Researcher: The target is a lysozyme inhibitor from Rhodobacterales, possibly a single domain of it. The site spans several strands and their neighbouring loops, and the binder is a nanobody.

Target sequence: MIRSVLICGLMLGAEAAQADIKSADVKMAEYICDRDVRLSVVYINSDGPEAFAVMQIEGRLVALETVRSGSGALYAEIGKNDTGYNWFTKGDEALLGHGNTEGTTILPGCHTAG

Starting nanobody: QVQLVETGGGLVQAGGSLRLSCAASGNISGVFQTGWYRQAPGKQRELVAAITTKGFERYADSVQGRFTISRDNAKNAVYLQMNSLTPEDTAVYFCNALRSTGPGLFDIKSYWGQGTQVTVSS

In silico complex, binder last:
């Protein structure tokens, strides 16, 4: 029975020490875009160079990862390279593209809603 | 129908500058973005810079800090100021416009100019 008490105590302590995921690593943003389109975005940041975004577009969850950008942040749909959605942000502004990440915009004028 | 006419291309020495102009005419209602693409021999067409009608600008990594896009709403014109040019900037530069054609996310039509040659000699 001593081992059972130690396992319970270690599990509580270890779980607290092992649970290093914080709400600060995940942020939600709401955008209002042209044509009154609303987009919800979850930004996921790690301590590495990569960051991710998840957004719902046309009834489908779309996962995106950062790619190199000359200005602002560019996220490209994972596994699609130049053929999927892309999300370009700069401060509180953003736009949604599709296809080549080189500027095929489909939804401009996105701004954070608060 | 949108017509796009590019001007300002030419031959320039490395380190020099050029200013490209793109004038839009025709049914420009619903145009929400105008920009510049370029295509060098043997390469795919790539974005250089784009600007939305609300002023949101984008640039390719290779031109950031050297090129500036701007627009004149009264003239329906978009400009590309190209500074510190290098031979790697040699390409045909195309004006592009995106026009919304309906309420759907993909109700968009793309229009292209005929292109203007930019040649940067070393």
């Amino acid at each position: 029975m001593i081992r059972s008490v130690l396992i319970c105590g270690l599990m509580l302590g270890a779980e607290a020490a092992q649970a290093d995921i914080k709400s600060a690593d995940v942020k939600m943003a709401e955008y209002i875009c042209d044509r009154d389109v609303r987009l919800s975005v979850v930004y996921i940041n790690s301590d590495g160079p990569e960051a991710f975004a998840v957004m719902q577009i046309e009834g489908r969850l779309v996962a995106l990862e950062t790619v190199r950008s000359g200005s602002g942040a560019l996220y490209a749909e994972i596994g699609k390279n130049d053929t999927g959605y892309n999300w370009f942000t700069k401060g509180d502004e953003a736009l949604l593209g599709h296809g080549n990440t080189e500027g095929t915009t489909i939804l401009p004028g996105c701004h954070t809603a608060g | 129908q949108v017509q796009l006419v590019e001007t300002g291309g030419g031959l320039v020495q490395a380190g020099g500058s050029l200013r490209l102009s793109c004038a839009a005419s025709g049914n420009i209602s619903g145009v929400f973005q105008t920009g510049w693409y370029r295509q060098a021999p043997g390469k795919q067409r790539e974005l250089v810079a784009a600007i939305t009608t609300k002023g949101f600008e984008r640039y390719a990594d290779s031109v950031q800090g050297r090129f500036t896009i701007s627009r004149d709403n009264a003239k329906n014109a978009v400009y590309l100021q190209m500074n510190s040019l290098t031979p790697e900037d040699t390409a045909v530069y195309f004006c592009n416009a995106l026009r919304s054609t309906g309420p759907g996310l993909f109700d968009i039509k793309s229009y292209w100019g005929q292109g203007t040659q930019v040649t940067v000699s070393s």

Modeller: Every structure and binding effect here is computed rather than measured. Numbering runs sequentially along each chain, without an antibody scheme.

Researcher: I need a binder at least as good as the start. Does the S100Q variant clear that bar?

Modeller: Yes, it is predicted to surpass it. In CDR3, Ser100 only grazes the target's Arg35, whereas the longer glutamine packs against it, so reach probably helps. The binder's Glu57 also gains a backbone hydrogen bond to target Lys90. This becomes the running best.

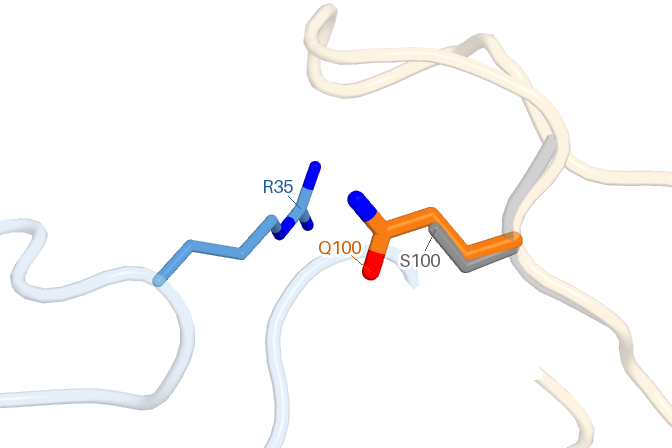
S100Q beside target Arg35, with the old side chain gray, the new one orange and target residues blue, as in all close-ups. These views use one predicted model apiece and draw its polar contacts as dashes; the description keeps to bonds found in a majority of the models.

Researcher: Do R58Q, L98N and I108L together increase binding, decrease it or leave it unchanged?

Modeller: Predicted binding decreases sharply, with no reliable pose. Arg58 in CDR2 rests on target Phe88, while CDR3's Leu98 lies against target Thr104 and Thr105, and Ile108 against target Ile106. These swaps remove a charge, add polarity and alter branching, and their effects cannot be separated.

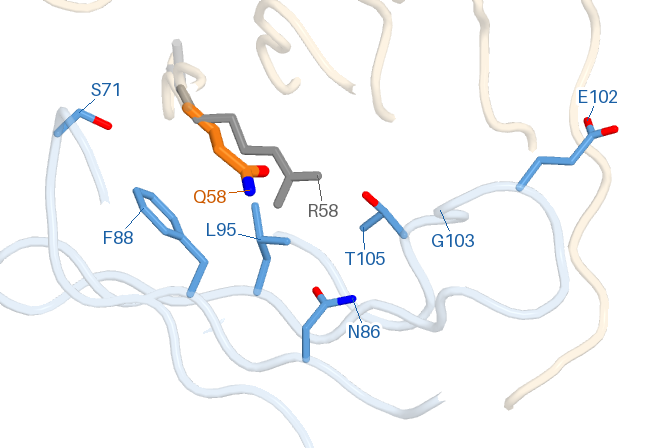
R58Q with target residues including Phe88, Leu95 and Thr105.

Researcher: What happens when the binder carries G104R?

Modeller: Binding is expected to deteriorate greatly, and the docking becomes uncertain. Gly104 in CDR3 hydrogen-bonds to target Arg35 through its backbone. The loop may need glycine's conformational freedom to present that bond.

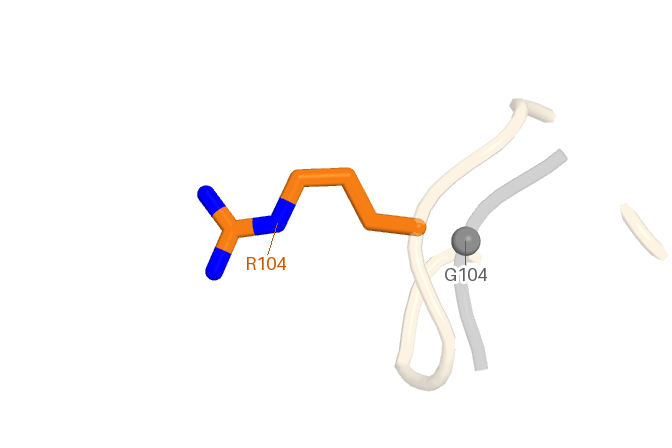
G104R, with no target residue near enough to draw.

Researcher: Does T52R with L105R at least match the running best?

Modeller: No, it is predicted to fall far short, with no dependable placement. Thr52 in CDR2 merely brushes target Pro108, but Leu105 in CDR3 nestles against target Glu58, Ile106 and Leu107. A charge may suit that partly greasy patch poorly, though either arginine could be responsible.

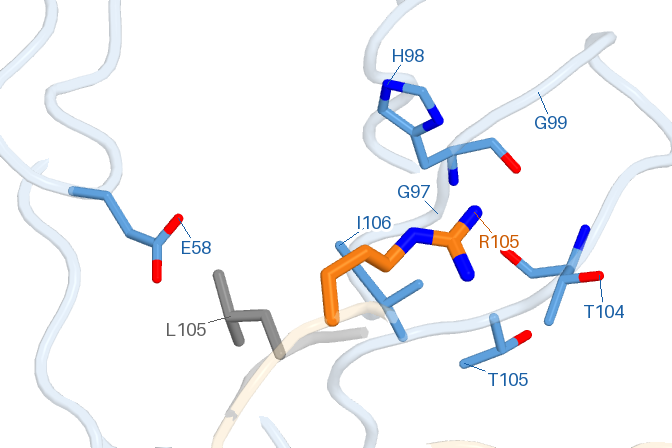
An overlay of L105R near target Glu58, His98 and Ile106.

Researcher: How would you classify the effect of F56Q with L105Q?

Modeller: As a large predicted decrease, leaving the pose unresolved. Phe56 in CDR2 packs against the target's Phe88, Lys90, Glu93 and Leu95. Replacing both it and Leu105 with polar amides plausibly weakens hydrophobic packing on separate parts of the site.

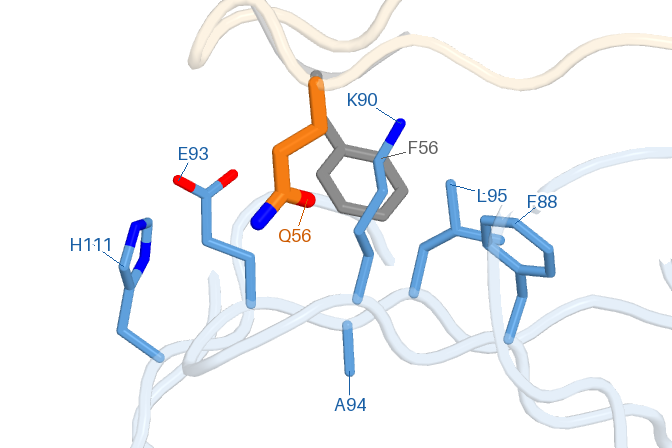
An overlay of F56Q near target Phe88, Lys90, Glu93 and Leu95.

Researcher: What does F56I do?

Modeller: Modelled binding deteriorates badly, and no convincing pose emerges. Isoleucine is hydrophobic too, so that property alone is insufficient. Its branch next to the backbone may fit poorly where phenylalanine lies against target Phe88 and Leu95.

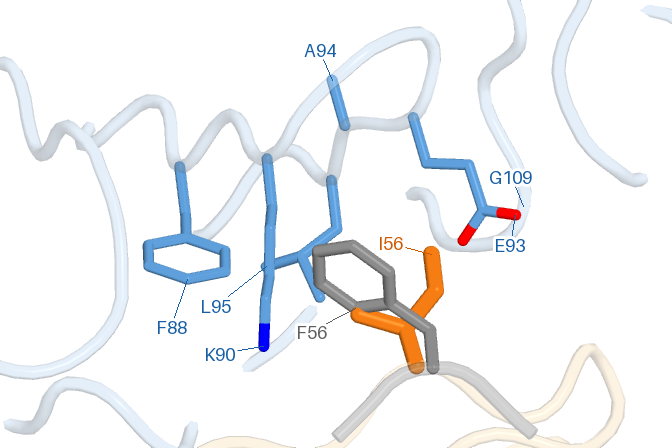
F56I beside target Phe88, Lys90, Glu93 and Leu95.

Researcher: Does the F106S variant hold up against the running best?

Modeller: No, it is predicted to bind far less well, without a settled pose. Phe106 in CDR3 packs against target Tyr85, His98 and Ile106. Small, polar serine presumably cannot cover that surface as a ring does.

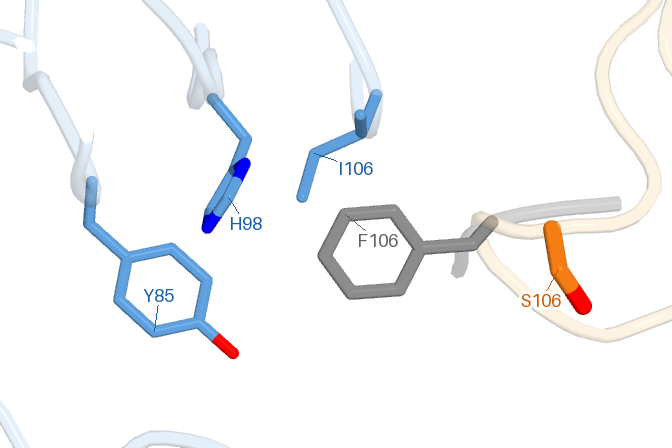
An overlay of F106S near target Tyr85, His98 and Ile106.

Researcher: Is binding increased, decreased or unchanged with F56Y?

Modeller: Greatly decreased in the prediction, with no trustworthy docking. Tyrosine adds just a hydroxyl to the ring that sits against target Phe88 and Leu95. That spot may lack room or a polar partner for it.

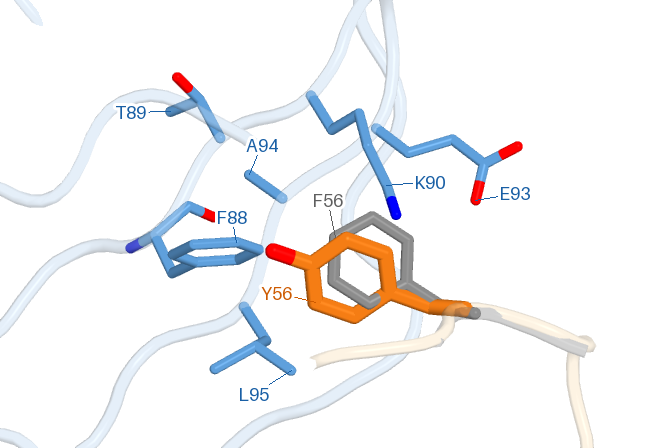
F56Y beside target Phe88, Lys90, Glu93 and Leu95.

Researcher: What happens with F32L, F56Y and F106M together?

Modeller: Predicted binding deteriorates, and the pose shifts. Tyr56 leaves phenylalanine's patch for target His111, and Met106 keeps target His98 and Ile106 but loses Tyr85. In CDR1, Leu32 stays on target Pro108 while trading Thr105 for Arg35.

Some contacts form elsewhere, but the binder's Lys54 loses its salt bridge to target Asp34, and its Gln33 no longer hydrogen-bonds to target Thr105. The new arrangement seems not to repay those losses.

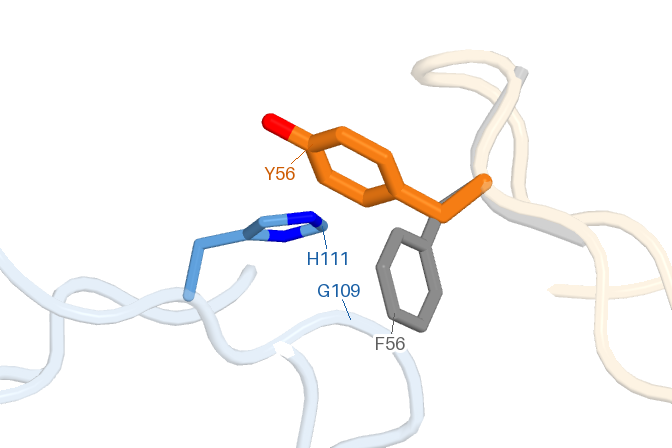
An overlay of F56Y near target Gly109 and His111.

Researcher: Is R58K with Y59D at least as good as the running best?

Modeller: Yes, it is predicted to be better. Lys58 preserves the positive charge and the packing on target Phe88. Next door in CDR2, Tyr59 hardly reaches target Ser71, whereas Asp59 hydrogen-bonds to both Ser71 and the backbone of target Gly70. A short hydrogen-bond acceptor seems well suited to that loop, although neither swap is isolated.

The binder's Gln64 also bonds to target Gly70, and its Phe56 picks up target Ala94. Both swaps join S100Q in the running best.

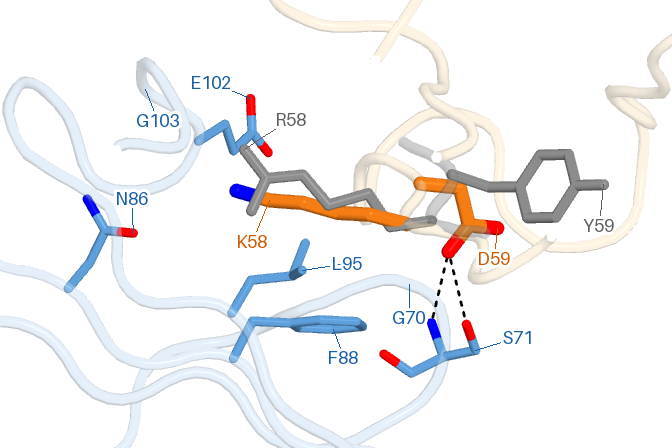
R58K and Y59D near target Gly70, Ser71 and Phe88.

Researcher: Which way do K58N, G104Q and L105W move binding?

Modeller: Steeply down, by prediction, with no credible pose. Asparagine shortens the side chain resting on target Phe88, glutamine restricts the backbone that bonds to target Arg35, and tryptophan adds bulk by target Ile106 and Leu107. Any of these could contribute.

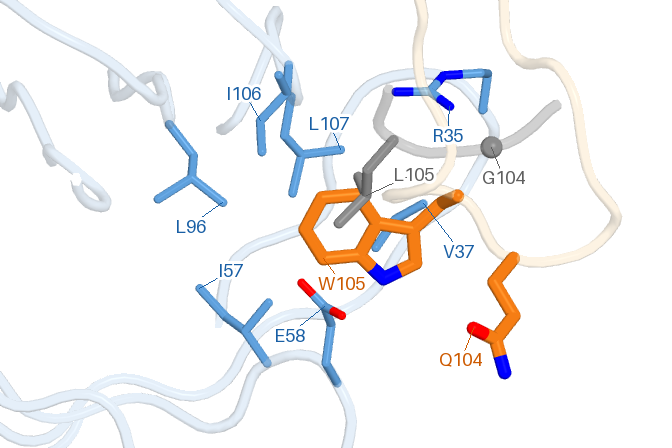
L105W and G104Q near target Arg35, Glu58 and Leu107.

Researcher: What follows from L105F with F106V?

Modeller: Binding is expected to suffer heavily, and the placement is unreliable. The pair stays hydrophobic, but the ring moves one position along. Valine may be too short to span target Tyr85, His98 and Ile106, though Phe105 could share the blame.

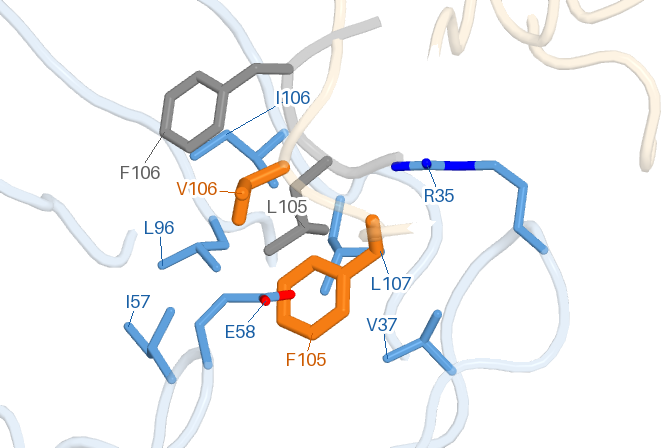
L105F and F106V near target Glu58, Ile106 and Leu107.

Researcher: Does a variant with D59E, L105Y and F106Y clear the bar?

Modeller: No, it is predicted to miss by a wide margin. Glu59 loses aspartate's hydrogen bonds to target Gly70 and Ser71, and the binder's Asp61 loses its salt bridge to target Arg68.

Yet Tyr105 extends leucine's packing to target Val37 and Leu96, Tyr106 hydrogen-bonds to target Tyr85, and the binder's Gln100 bonds to target Arg35. The losses may outweigh these gains, but the contacts do not clearly explain so large a drop.

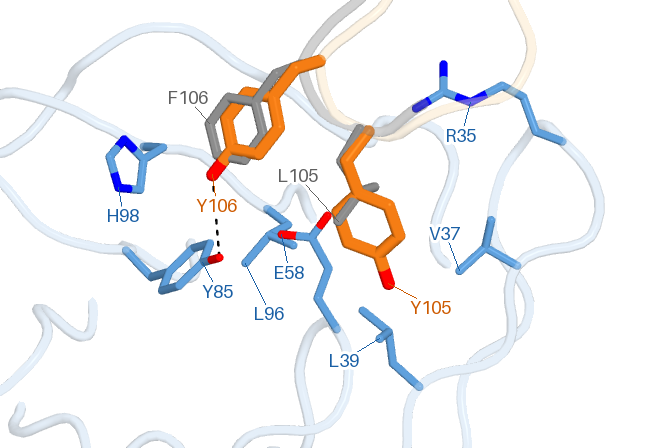
L105Y and F106Y near target Val37, Glu58, Tyr85 and His98.

Researcher: How do you classify Q33E, F56L and I108V together?

Modeller: Predicted binding increases. Glu33 retains the hydrogen bond to target Thr105, and Val108 still packs on target Ile106. Leu56 keeps phenylalanine's partners except target Ala94. It branches further from the backbone than isoleucine and lacks tyrosine's hydroxyl, which may explain its fit.

The binder's Thr52 and Lys58 now pack on target Leu95, and Lys58 bonds to target Thr105, although the binder's Gln64 lets go of target Gly70. No single swap can take the credit, and all three enter the running best.

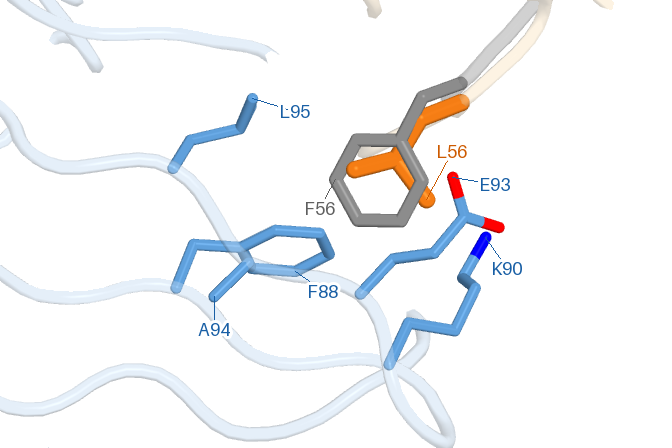
F56L beside target Phe88, Lys90, Glu93 and Leu95.

Researcher: What happens if the binder carries F32R, L56W and D59G?

Modeller: Modelled binding deteriorates severely, and the pose is indeterminate. Arginine replaces a ring lying on target Thr105 and Pro108, tryptophan may crowd target Phe88 and Leu95, and glycine removes the carboxylate beside target Ser71. Their shares are unknown.

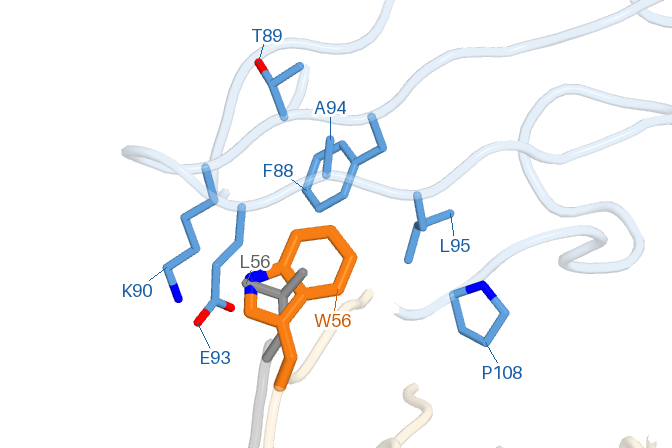
L56W with target residues including Phe88, Lys90 and Leu95.

Researcher: Can L98T, F106I and V108R match the running best?

Modeller: No, the prediction is far poorer, with no stable answer for the pose. Threonine offers less nonpolar surface to target Thr105, while the other swaps remove a ring and add a charge beside target Ile106. Together they probably undermine CDR3's hydrophobic packing.

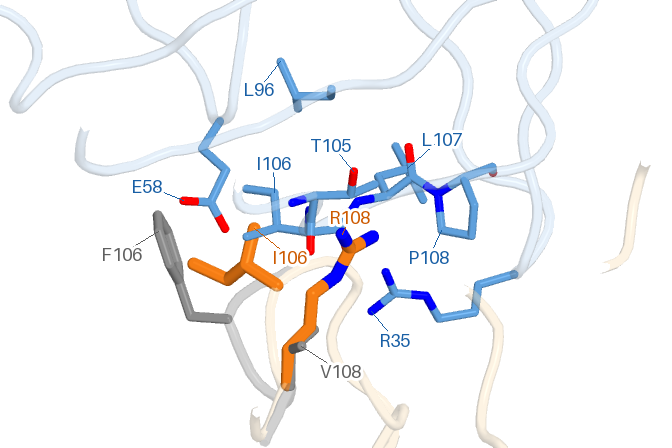
An overlay of F106I and V108R near target Thr105, Ile106 and Leu107.

Researcher: Do L56Y and F106V raise binding, lower it or leave it level?

Modeller: They are predicted to lower it greatly, leaving the docking in doubt. Tyrosine again puts a hydroxyl where a nonpolar side chain meets target Phe88 and Leu95, and valine removes the ring against target Tyr85 and His98. Both may contribute.

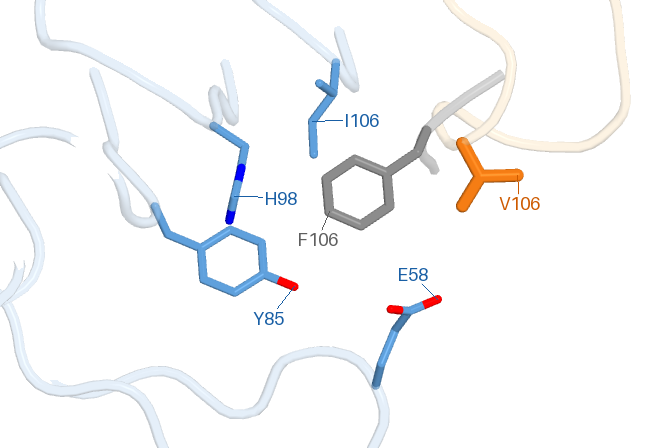
An overlay of F106V near target Tyr85, His98 and Ile106.

Researcher: Which design is best overall?

Modeller: The one carrying Q33E, F56L, R58K, Y59D, S100Q and I108V. It is predicted to bind far better than the start, with a confidently modelled interface.

Its sequence is: QVQLVETGGGLVQAGGSLRLSCAASGNISGVFETGWYRQAPGKQRELVAAITTKGLEKDADSVQGRFTISRDNAKNAVYLQMNSLTPEDTAVYFCNALRQTGPGLFDVKSYWGQGTQVTVSS

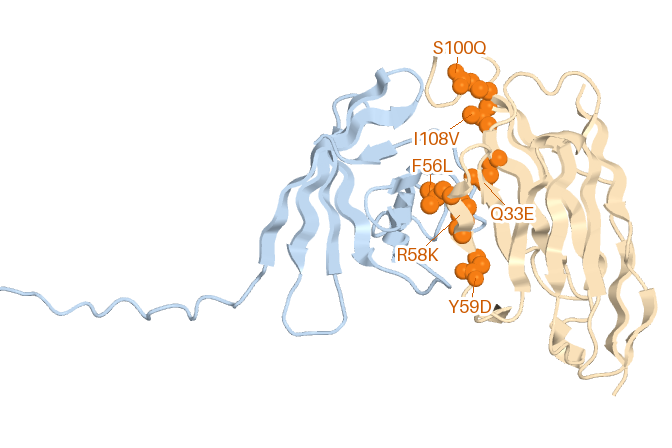
The final complex, with the target pale blue, the binder pale orange and side chains that differ from the start as orange spheres.

Researcher: What does this target want from a binder?

Modeller: The predictions favor well-fitted hydrophobic side chains: leucine or phenylalanine at binder position 56 against target Phe88 and Leu95, Phe106 against target Tyr85, His98 and Ile106, and, on less direct evidence, Leu105 against target Leu107. The binder's Phe32, Leu98 and Val108 add packing along the target's Thr105 to Pro108 stretch.

Around these, they favor Gly104 and Gln100 by target Arg35, Lys58 by target Phe88 and Thr105, and Asp59 at target Gly70 and Ser71, the last two supported only as a pair. The binder's Lys54 and Asp61 supply salt bridges to target Asp34 and Arg68.

The clearest things to avoid are isoleucine or tyrosine at binder position 56, arginine at 104 and serine at 106. Every variant that replaces Leu105 or Asp59 also fares poorly in prediction, though always alongside other swaps.